A site that combines exposed hydrophobic side chains with the polar backbone of a strand poses two chemical problems: a binder must cover the greasy surface, and it must replace any hydrogen bonds to water that it disrupts. Here the site belongs to an SRPBCC family protein from Actinomycetota, and the design is a 73-residue minibinder. All structures and outcomes below are computed rather than measured, so real binding may differ.

Target sequence: MPSITVNVVLDASPEEVWADIENISTHPEWMEDAVSIAFTSDQQSGTGTEFDCATAIGPFRLTDHMEITSWVPAAEMGVRHVGLITGTGVFYLRPIGPAESATQTSFEWTERLIFPWWLGGPLGATAAKPVLRHVWRTNLKNLQQRYL

Starting binder: DDAALEELRRPTELLLEIARQPGQAAFADFLVTQLETGMAARYAQASPEERARIRESIAGLRAPVREQLAREQ

The predicted pose of the binder on its target:
């Protein structure tokens, strides 16, 4: 199962970054492939939150159905993908330097995607990897710009 | 209990959802063809009756996709 990991250093503390990204509805502001977010659960934060992300990559559009599977403030946000493409994704936040005085965050985004067997399965996922890595690196550059 | 039809349930929901996105009916139609090809190969040794049910299910999925495609053209 191929995985994709991208990283960036953010010029904000993990608490500041978390205060931004914990509001899931703002993810389209920095994720170029996320056109819109619509919550399908009553809750809008925390483990068990469910939402649909209208996703666009090049000419292709699909709805990515997601559930939050881990929620550790200032440290970790994980999702399960349950749409056409399934799998998991995780944001990891770590302070750079002592946690109590950190002004920067090491931000890591890892995705493990599973393509349906009728779309090539692991081979389809592997073929898509360079495009997806580019998109997600661009997203992290956009996120970085939010903190100057 | 028909394993093939159960296997088609979720893909059917997802492909109809894609077809409803603006400008995506052609992409959805392409995906229906991929699903059709895969199901035909996977169930090639199934009974003629089971293969017919699969074809009918896929035709039921393709029809609304093709109707949406016609509206977009």
């Amino acid at each position: 199962m191929p995985s994709i990991t991208v990283n960036v250093v953010l010029d904000a503390s993990p608490e500041e970054v978390w205060a931004d990204i914990e509001n899931i509805s703002t993810h389209p502001e920095w994720m170029e492939d996320a056109v819109s977010i619509a919550f399908t659960s009553d809750q809008q934060s925390g483990t068990g939150t469910e939402f649909d992300c209208a996703t666009a990559i090049g000419p292709f559009r699909l709805t990515d159905h997601m559930e939050i599977t881990s929620w550790v403030p200032a440290a970790e946000m994980g999702v399960r993908h349950v749409g056409l493409i399934t799998g998991t994704g995780v944001f990891y936040l770590r302070p750079i330097g002592p946690a109590e005085s950190a002004t920067q965050t090491s931000f890591e985004w890892t995705e493990r995607l599973i393509f349906p067997w009728w779309l090539g399965g692991p081979l389809g996922a592997t073929a898509a990897k360079p495009v997806l890595r580019h998109v997600w690196r661009t997203n992290l550059k956009n996120l970085q710009q939010r903190y100057l | 209990d028909d394993a093939a039809l159960e296997e088609l349930r979720r893909p059917t929901e997802l492909l109809l959802e894609i077809a409803r996105q603006p400008g995506q009916a052609a992409f959805a139609d392409f995906l229906v063809t991929q699903l059709e090809t895969g199901m035909a190969a996977r169930y090639a040794q199934a009974s003629p009756e089971e293969r017919a049910r699969i074809r009918e299910s896929i035709a039921g999925l393709r029809a609304p996709v093709r109707e949406q495609l016609a509206r977009e053209q």

The target presents Phe60, Arg61, Leu62 and Thr63 on a strand, with Gly83, Leu84, Trp117, Trp118 and Leu119 in loops. The binder meets them with helices 1 and 2. Each variant mutates the reference, meaning the best binder so far, and residues belong to the binder unless assigned to the target.

## Phe27→Ser and Gln45→Asp

With Phe27→Ser and Gln45→Asp, predicted binding gets better. On helix 2, Phe27 rests against target Phe60. Serine keeps that contact, touches target Arg61 and hydrogen-bonds to its backbone. Nearby, Gln24 gains packing against target Leu62 and hydrogen bonds to target Thr63.

A small polar residue may let the helix settle closer to the strand. Loop position 45 makes no lasting contact before or after, though its contribution cannot be separated out. Both mutations enter the reference.

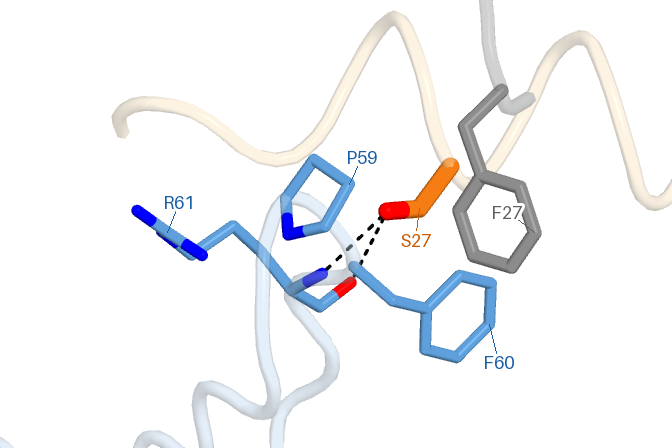
Phe27→Ser beside target Pro59, Phe60 and Arg61, with the old side chain gray, the new one orange and target residues blue. Dashes in these pictures mark polar contacts in a single prediction; some don't hold up in repeat predictions, and the text doesn't count them.

## Ile18→Leu and Gln34→Thr

The Ile18→Leu, Gln34→Thr variant seems, in the prediction, to bind far less strongly than the reference. Ile18 on helix 1 normally meets target Leu62, while Gln34 on helix 2 lies against target Trp118 and Leu119. The variant cannot be placed reliably, so neither mutation can be singled out. Both are dropped.

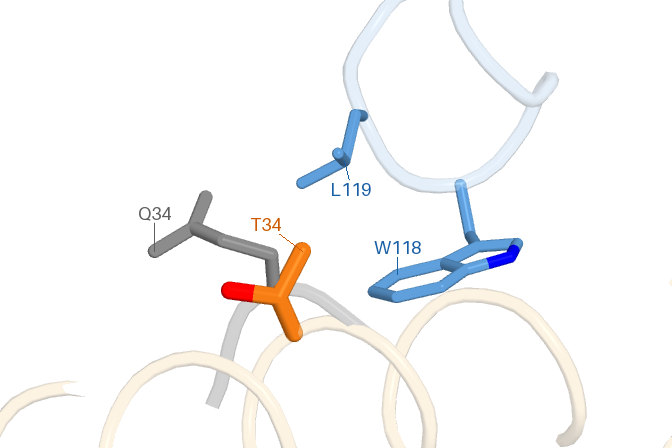
Gln34→Thr beside target Trp118 and Leu119.

## Leu14→Trp

The computed effect of Leu14→Trp is a large drop in target engagement. Leu14, on helix 1, fits against target Gly83 and Leu84. Tryptophan retains only the glycine contact, and Leu31 also loses target Leu84. The bulky indole may hold the helices away from this loop. Leucine stays.

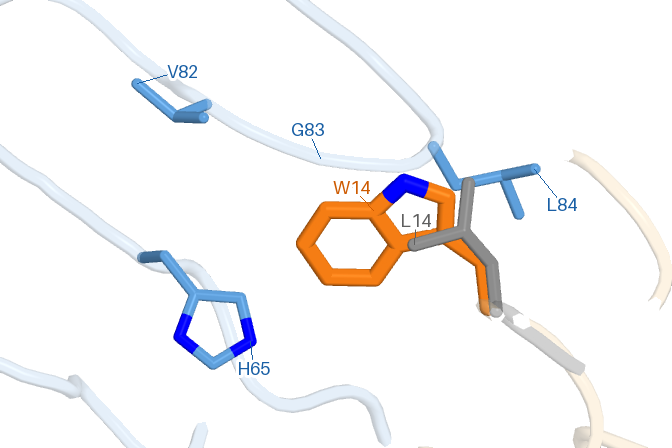
Leu14→Trp among target His65, Val82, Gly83 and Leu84.

## Gln34→Ala

The Gln34→Ala variant is predicted to bind about as strongly as the reference. Alanine still touches target Trp118 but no longer reaches target Leu119, suggesting that the outer part of the glutamine adds little. The reference keeps Gln34.

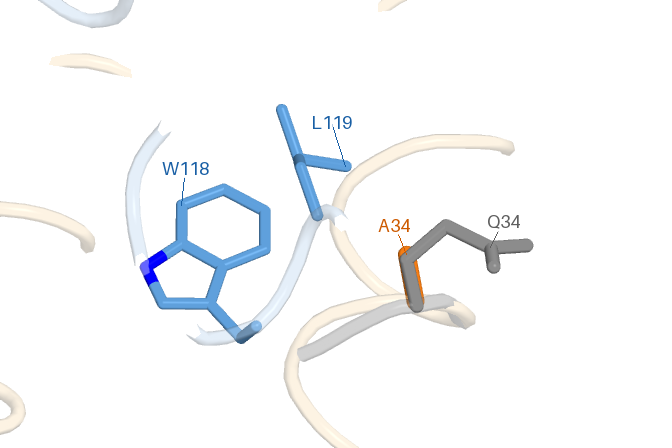
Gln34→Ala beside target Trp118 and Leu119.

## Ser27→Ala and Gln34→Ile

When it comes to Ser27→Ala with Gln34→Ile, predicted binding gets much worse. No dependable bound arrangement emerges. Alanine lacks the hydroxyl that can bond to the backbone of target Arg61, while isoleucine puts a branched side chain beside target Trp118 and Leu119. Either could be costly, and neither is kept.

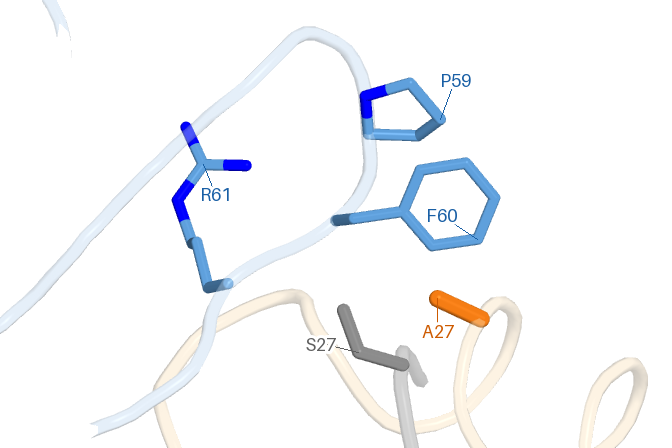
Ser27→Ala beside target Pro59, Phe60 and Arg61.

## Pro11→Phe

It seems from the model that the Pro11→Phe variant binds far less strongly. Pro11, on helix 1, only grazes target Trp118, and with phenylalanine the binder's placement becomes uncertain. A light contact need not mean there is room for an aromatic ring, and replacing proline may also reshape the helix. Proline stays.

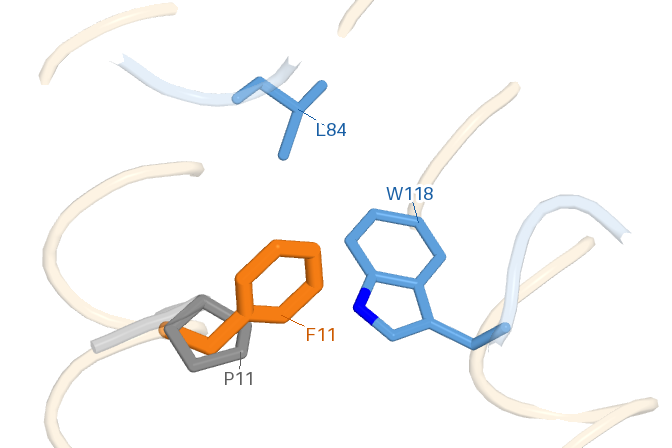
Pro11→Phe laid onto the reference pose, near target Leu84 and Trp118.

## Leu14→Tyr and Arg42→Lys

The expected effect of Leu14→Tyr with Arg42→Lys is reduced target engagement. Tyrosine keeps leucine's contacts with target Gly83 and Leu84, and lysine on helix 2 lies against target Trp117 as arginine does. These unchanged partners do not explain the loss. Both mutations are set aside.

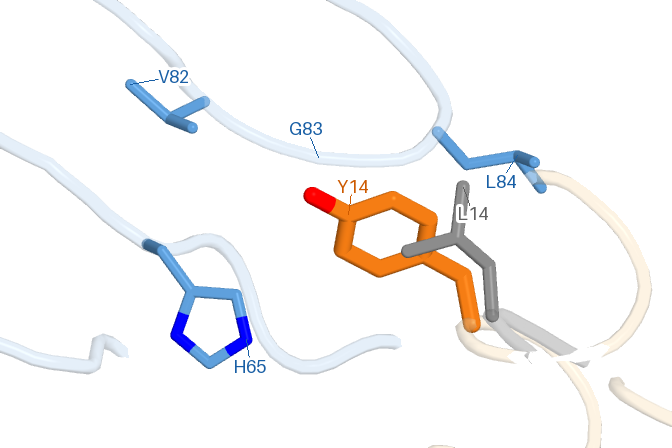
Leu14→Tyr among target His65, Val82, Gly83 and Leu84.

## Gly38→Ala

The Gly38→Ala variant is predicted to bind more strongly. Gly38, on helix 2, scarcely reaches target Trp117 and Trp118, whereas alanine nestles against both. Its methyl group plausibly fills a small gap, and alanine also favors a helix more than glycine does. Ser27 loses its packing against target Arg61 but keeps the hydrogen bond. Ala38 joins the reference.

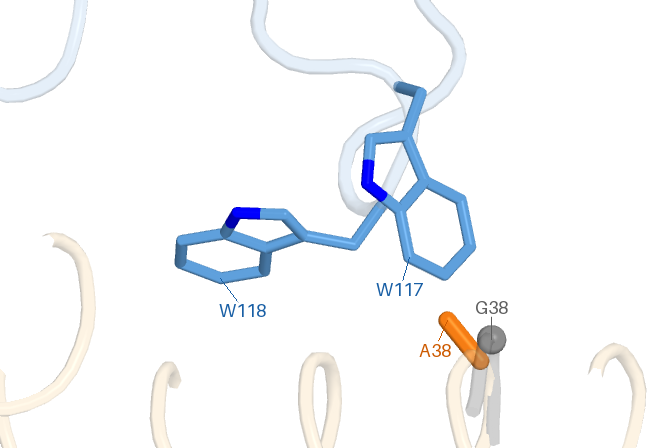
Gly38→Ala beside target Trp117 and Trp118.

## Gln21→Met and Ser27→Ala

With Gln21→Met and Ser27→Ala, modelled binding gets much worse. In the reference, loop residue Gln21 only brushes target Thr63, while Ser27 bonds to the backbone of target Arg61. The variant has no trustworthy docked position. A second loss involving Ala27 points toward the missing hydroxyl, although both cases include another mutation. The reference is unchanged.

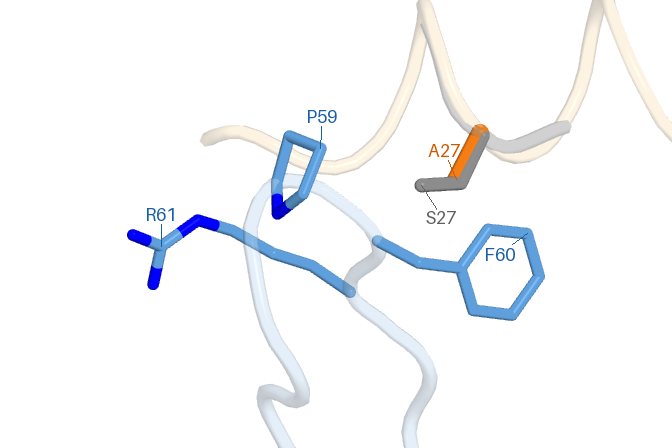
Ser27→Ala laid onto the reference pose, beside target Pro59, Phe60 and Arg61.

## Gln24→Met

The Gln24→Met variant appears in the prediction to bind far less strongly. Gln24, on helix 2, lies along target Arg61 and Leu62 and hydrogen-bonds to both the backbone and side chain of target Thr63. Methionine preserves the packing but loses those bonds, and Ile18 loses target Leu62. A new bond from Gln21 to target Thr63 apparently cannot compensate, suggesting that the amide at 24 positions the binder. Gln24 stays.

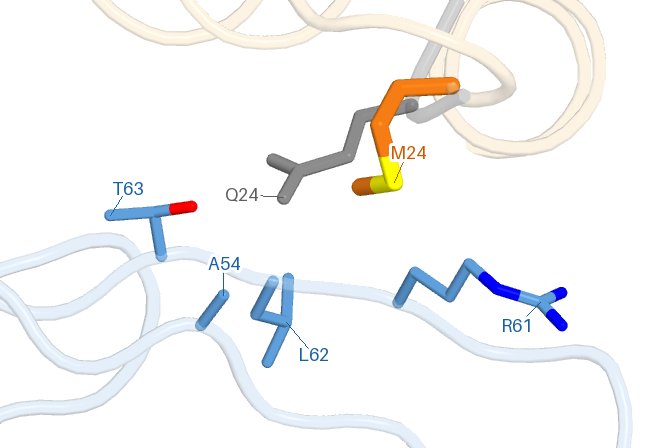
Gln24→Met among target Ala54, Arg61, Leu62 and Thr63.

## Ile18→Lys

The computed effect of Ile18→Lys is sharply reduced engagement. Isoleucine sits against target Leu62, but lysine merely skims target Arg61, Leu62, Thr63 and Leu84. Although Gln21 gains contact with target Thr63, Gln24 loses its packing and its backbone hydrogen bond. A flexible, charged side chain probably suits these leucines poorly, and it is not kept.

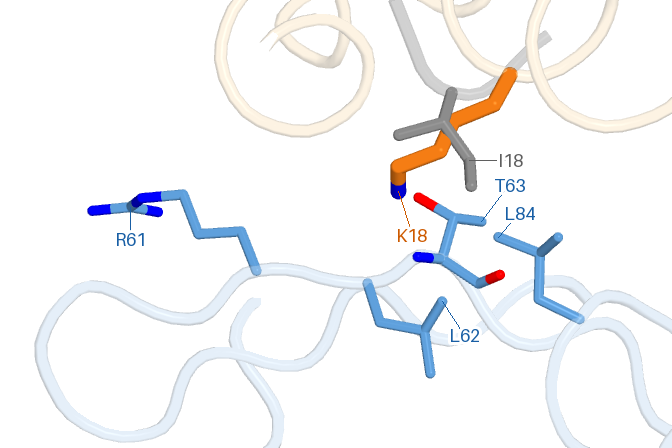
Ile18→Lys among target Arg61, Leu62, Thr63 and Leu84.

## Gln24→Leu and Ser27→Leu

The Gln24→Leu, Ser27→Leu variant is expected to bind far less strongly. It yields no reliable complex to inspect. Leucine side chains cannot supply the hydrogen bonds to target Thr63 and Arg61, so the strand may be left without polar partners, and added bulk at 27 may also interfere. Both mutations are dropped.

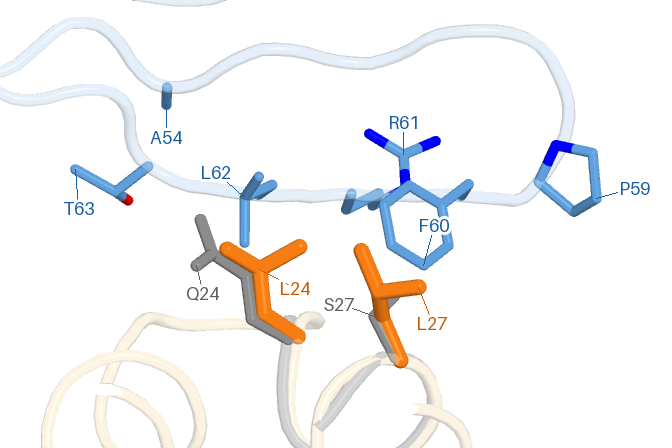
Gln24→Leu and Ser27→Leu laid onto the reference pose, near target Phe60, Arg61, Leu62 and Thr63.

## Ala38→Glu

When it comes to Ala38→Glu, predicted binding gets much worse. Glutamate still contacts target Trp117 and Trp118, but Leu14 loses target Gly83 and Leu31 loses target Leu84. The longer side chain may displace the binder, and shielding a carboxylate from water is generally costly. Alanine stays.

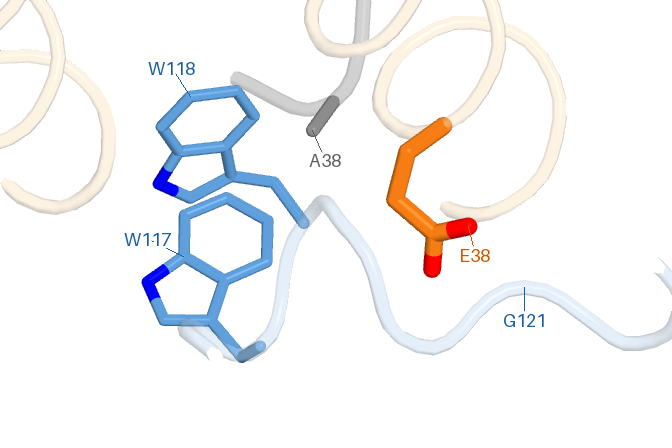
Ala38→Glu beside target Trp117, Trp118 and Gly121.

## Gln21→His

It seems from the model that the Gln21→His variant binds about as strongly as the reference. Histidine turns a glancing contact with target Thr63 into firmer packing. Gln24 also gains packing there, and Ser27 regains it with target Arg61. Extra contacts do not automatically improve a design, and Gln21 is retained.

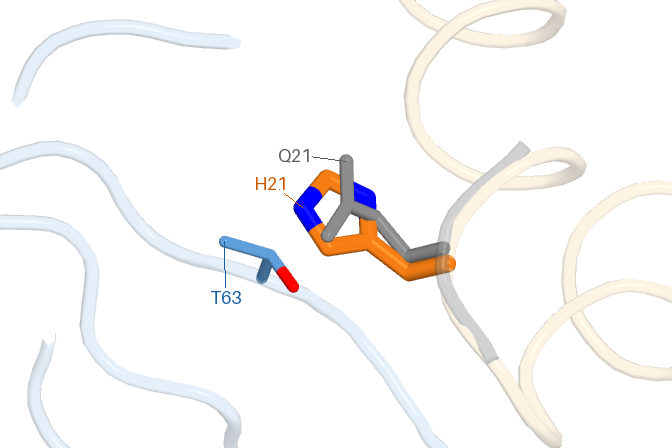
Gln21→His beside target Thr63.

## Leu14→Gln

The expected effect of Leu14→Gln is improved target engagement. Leucine in the current reference touches target Gly83, whereas glutamine lies against target Leu84, and Gln24 gains packing with target Thr63. A slender, flexible side chain with a polar tip may fit this loop better than leucine or an aromatic ring, though no new hydrogen bond appears. Gln14 enters the reference.

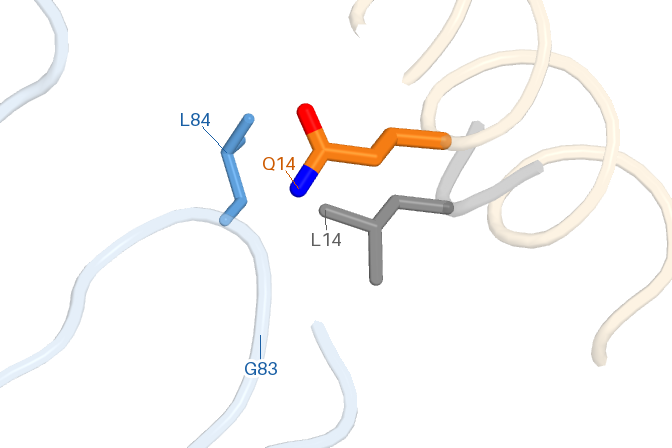
Leu14→Gln beside target Gly83 and Leu84.

## Ile18→Leu

The Ile18→Leu variant is predicted to bind far less strongly. Ile18 now fits against target Leu62 and Leu84, while leucine only brushes these and target Thr63. Glu7 loses its hydrogen bond and packing with target Trp117, and Gln24 loses its bond to the backbone of target Thr63. Because the two side chains are isomers, the position of the branch probably matters. Isoleucine stays.

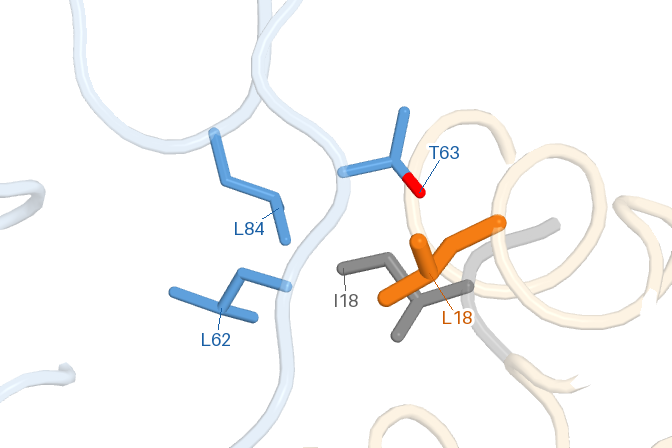
Ile18→Leu among target Leu62, Thr63 and Leu84.

## What the target favors

The best design carries Leu14→Gln, Phe27→Ser, Gly38→Ala and Gln45→Asp. It is predicted to bind far better than the start, with a confidently modelled interface.

Final binder: DDAALEELRRPTEQLLEIARQPGQAASADFLVTQLETAMAARYADASPEERARIRESIAGLRAPVREQLAREQ

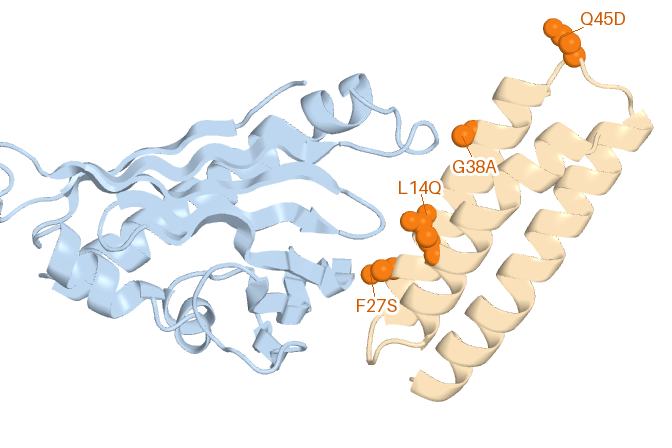
The whole final complex, with the target pale blue, the binder pale orange and side chains that differ from the start as orange spheres.

Along the strand, the predictions favor hydrogen-bonding side chains: Gln24 for target Thr63 and Ser27 for the backbone of target Arg61, although the evidence for serine comes only from paired mutations. Against target Leu62 and Leu84 they favor isoleucine at 18, with glutamine nearby at 14.

Target Trp117 and Trp118 are best met by alanine at 38, surrounded by Glu7, Pro11, Leu15, Leu31, Leu35, Met39 and Arg42, most of which are untested by mutation. There is some latitude for histidine at 21 or alanine at 34. The predictions argue against aromatic bulk at 11 and 14, leucine or lysine at 18, glutamate at 38, and hydrophobic replacements for the polar pair at 24 and 27.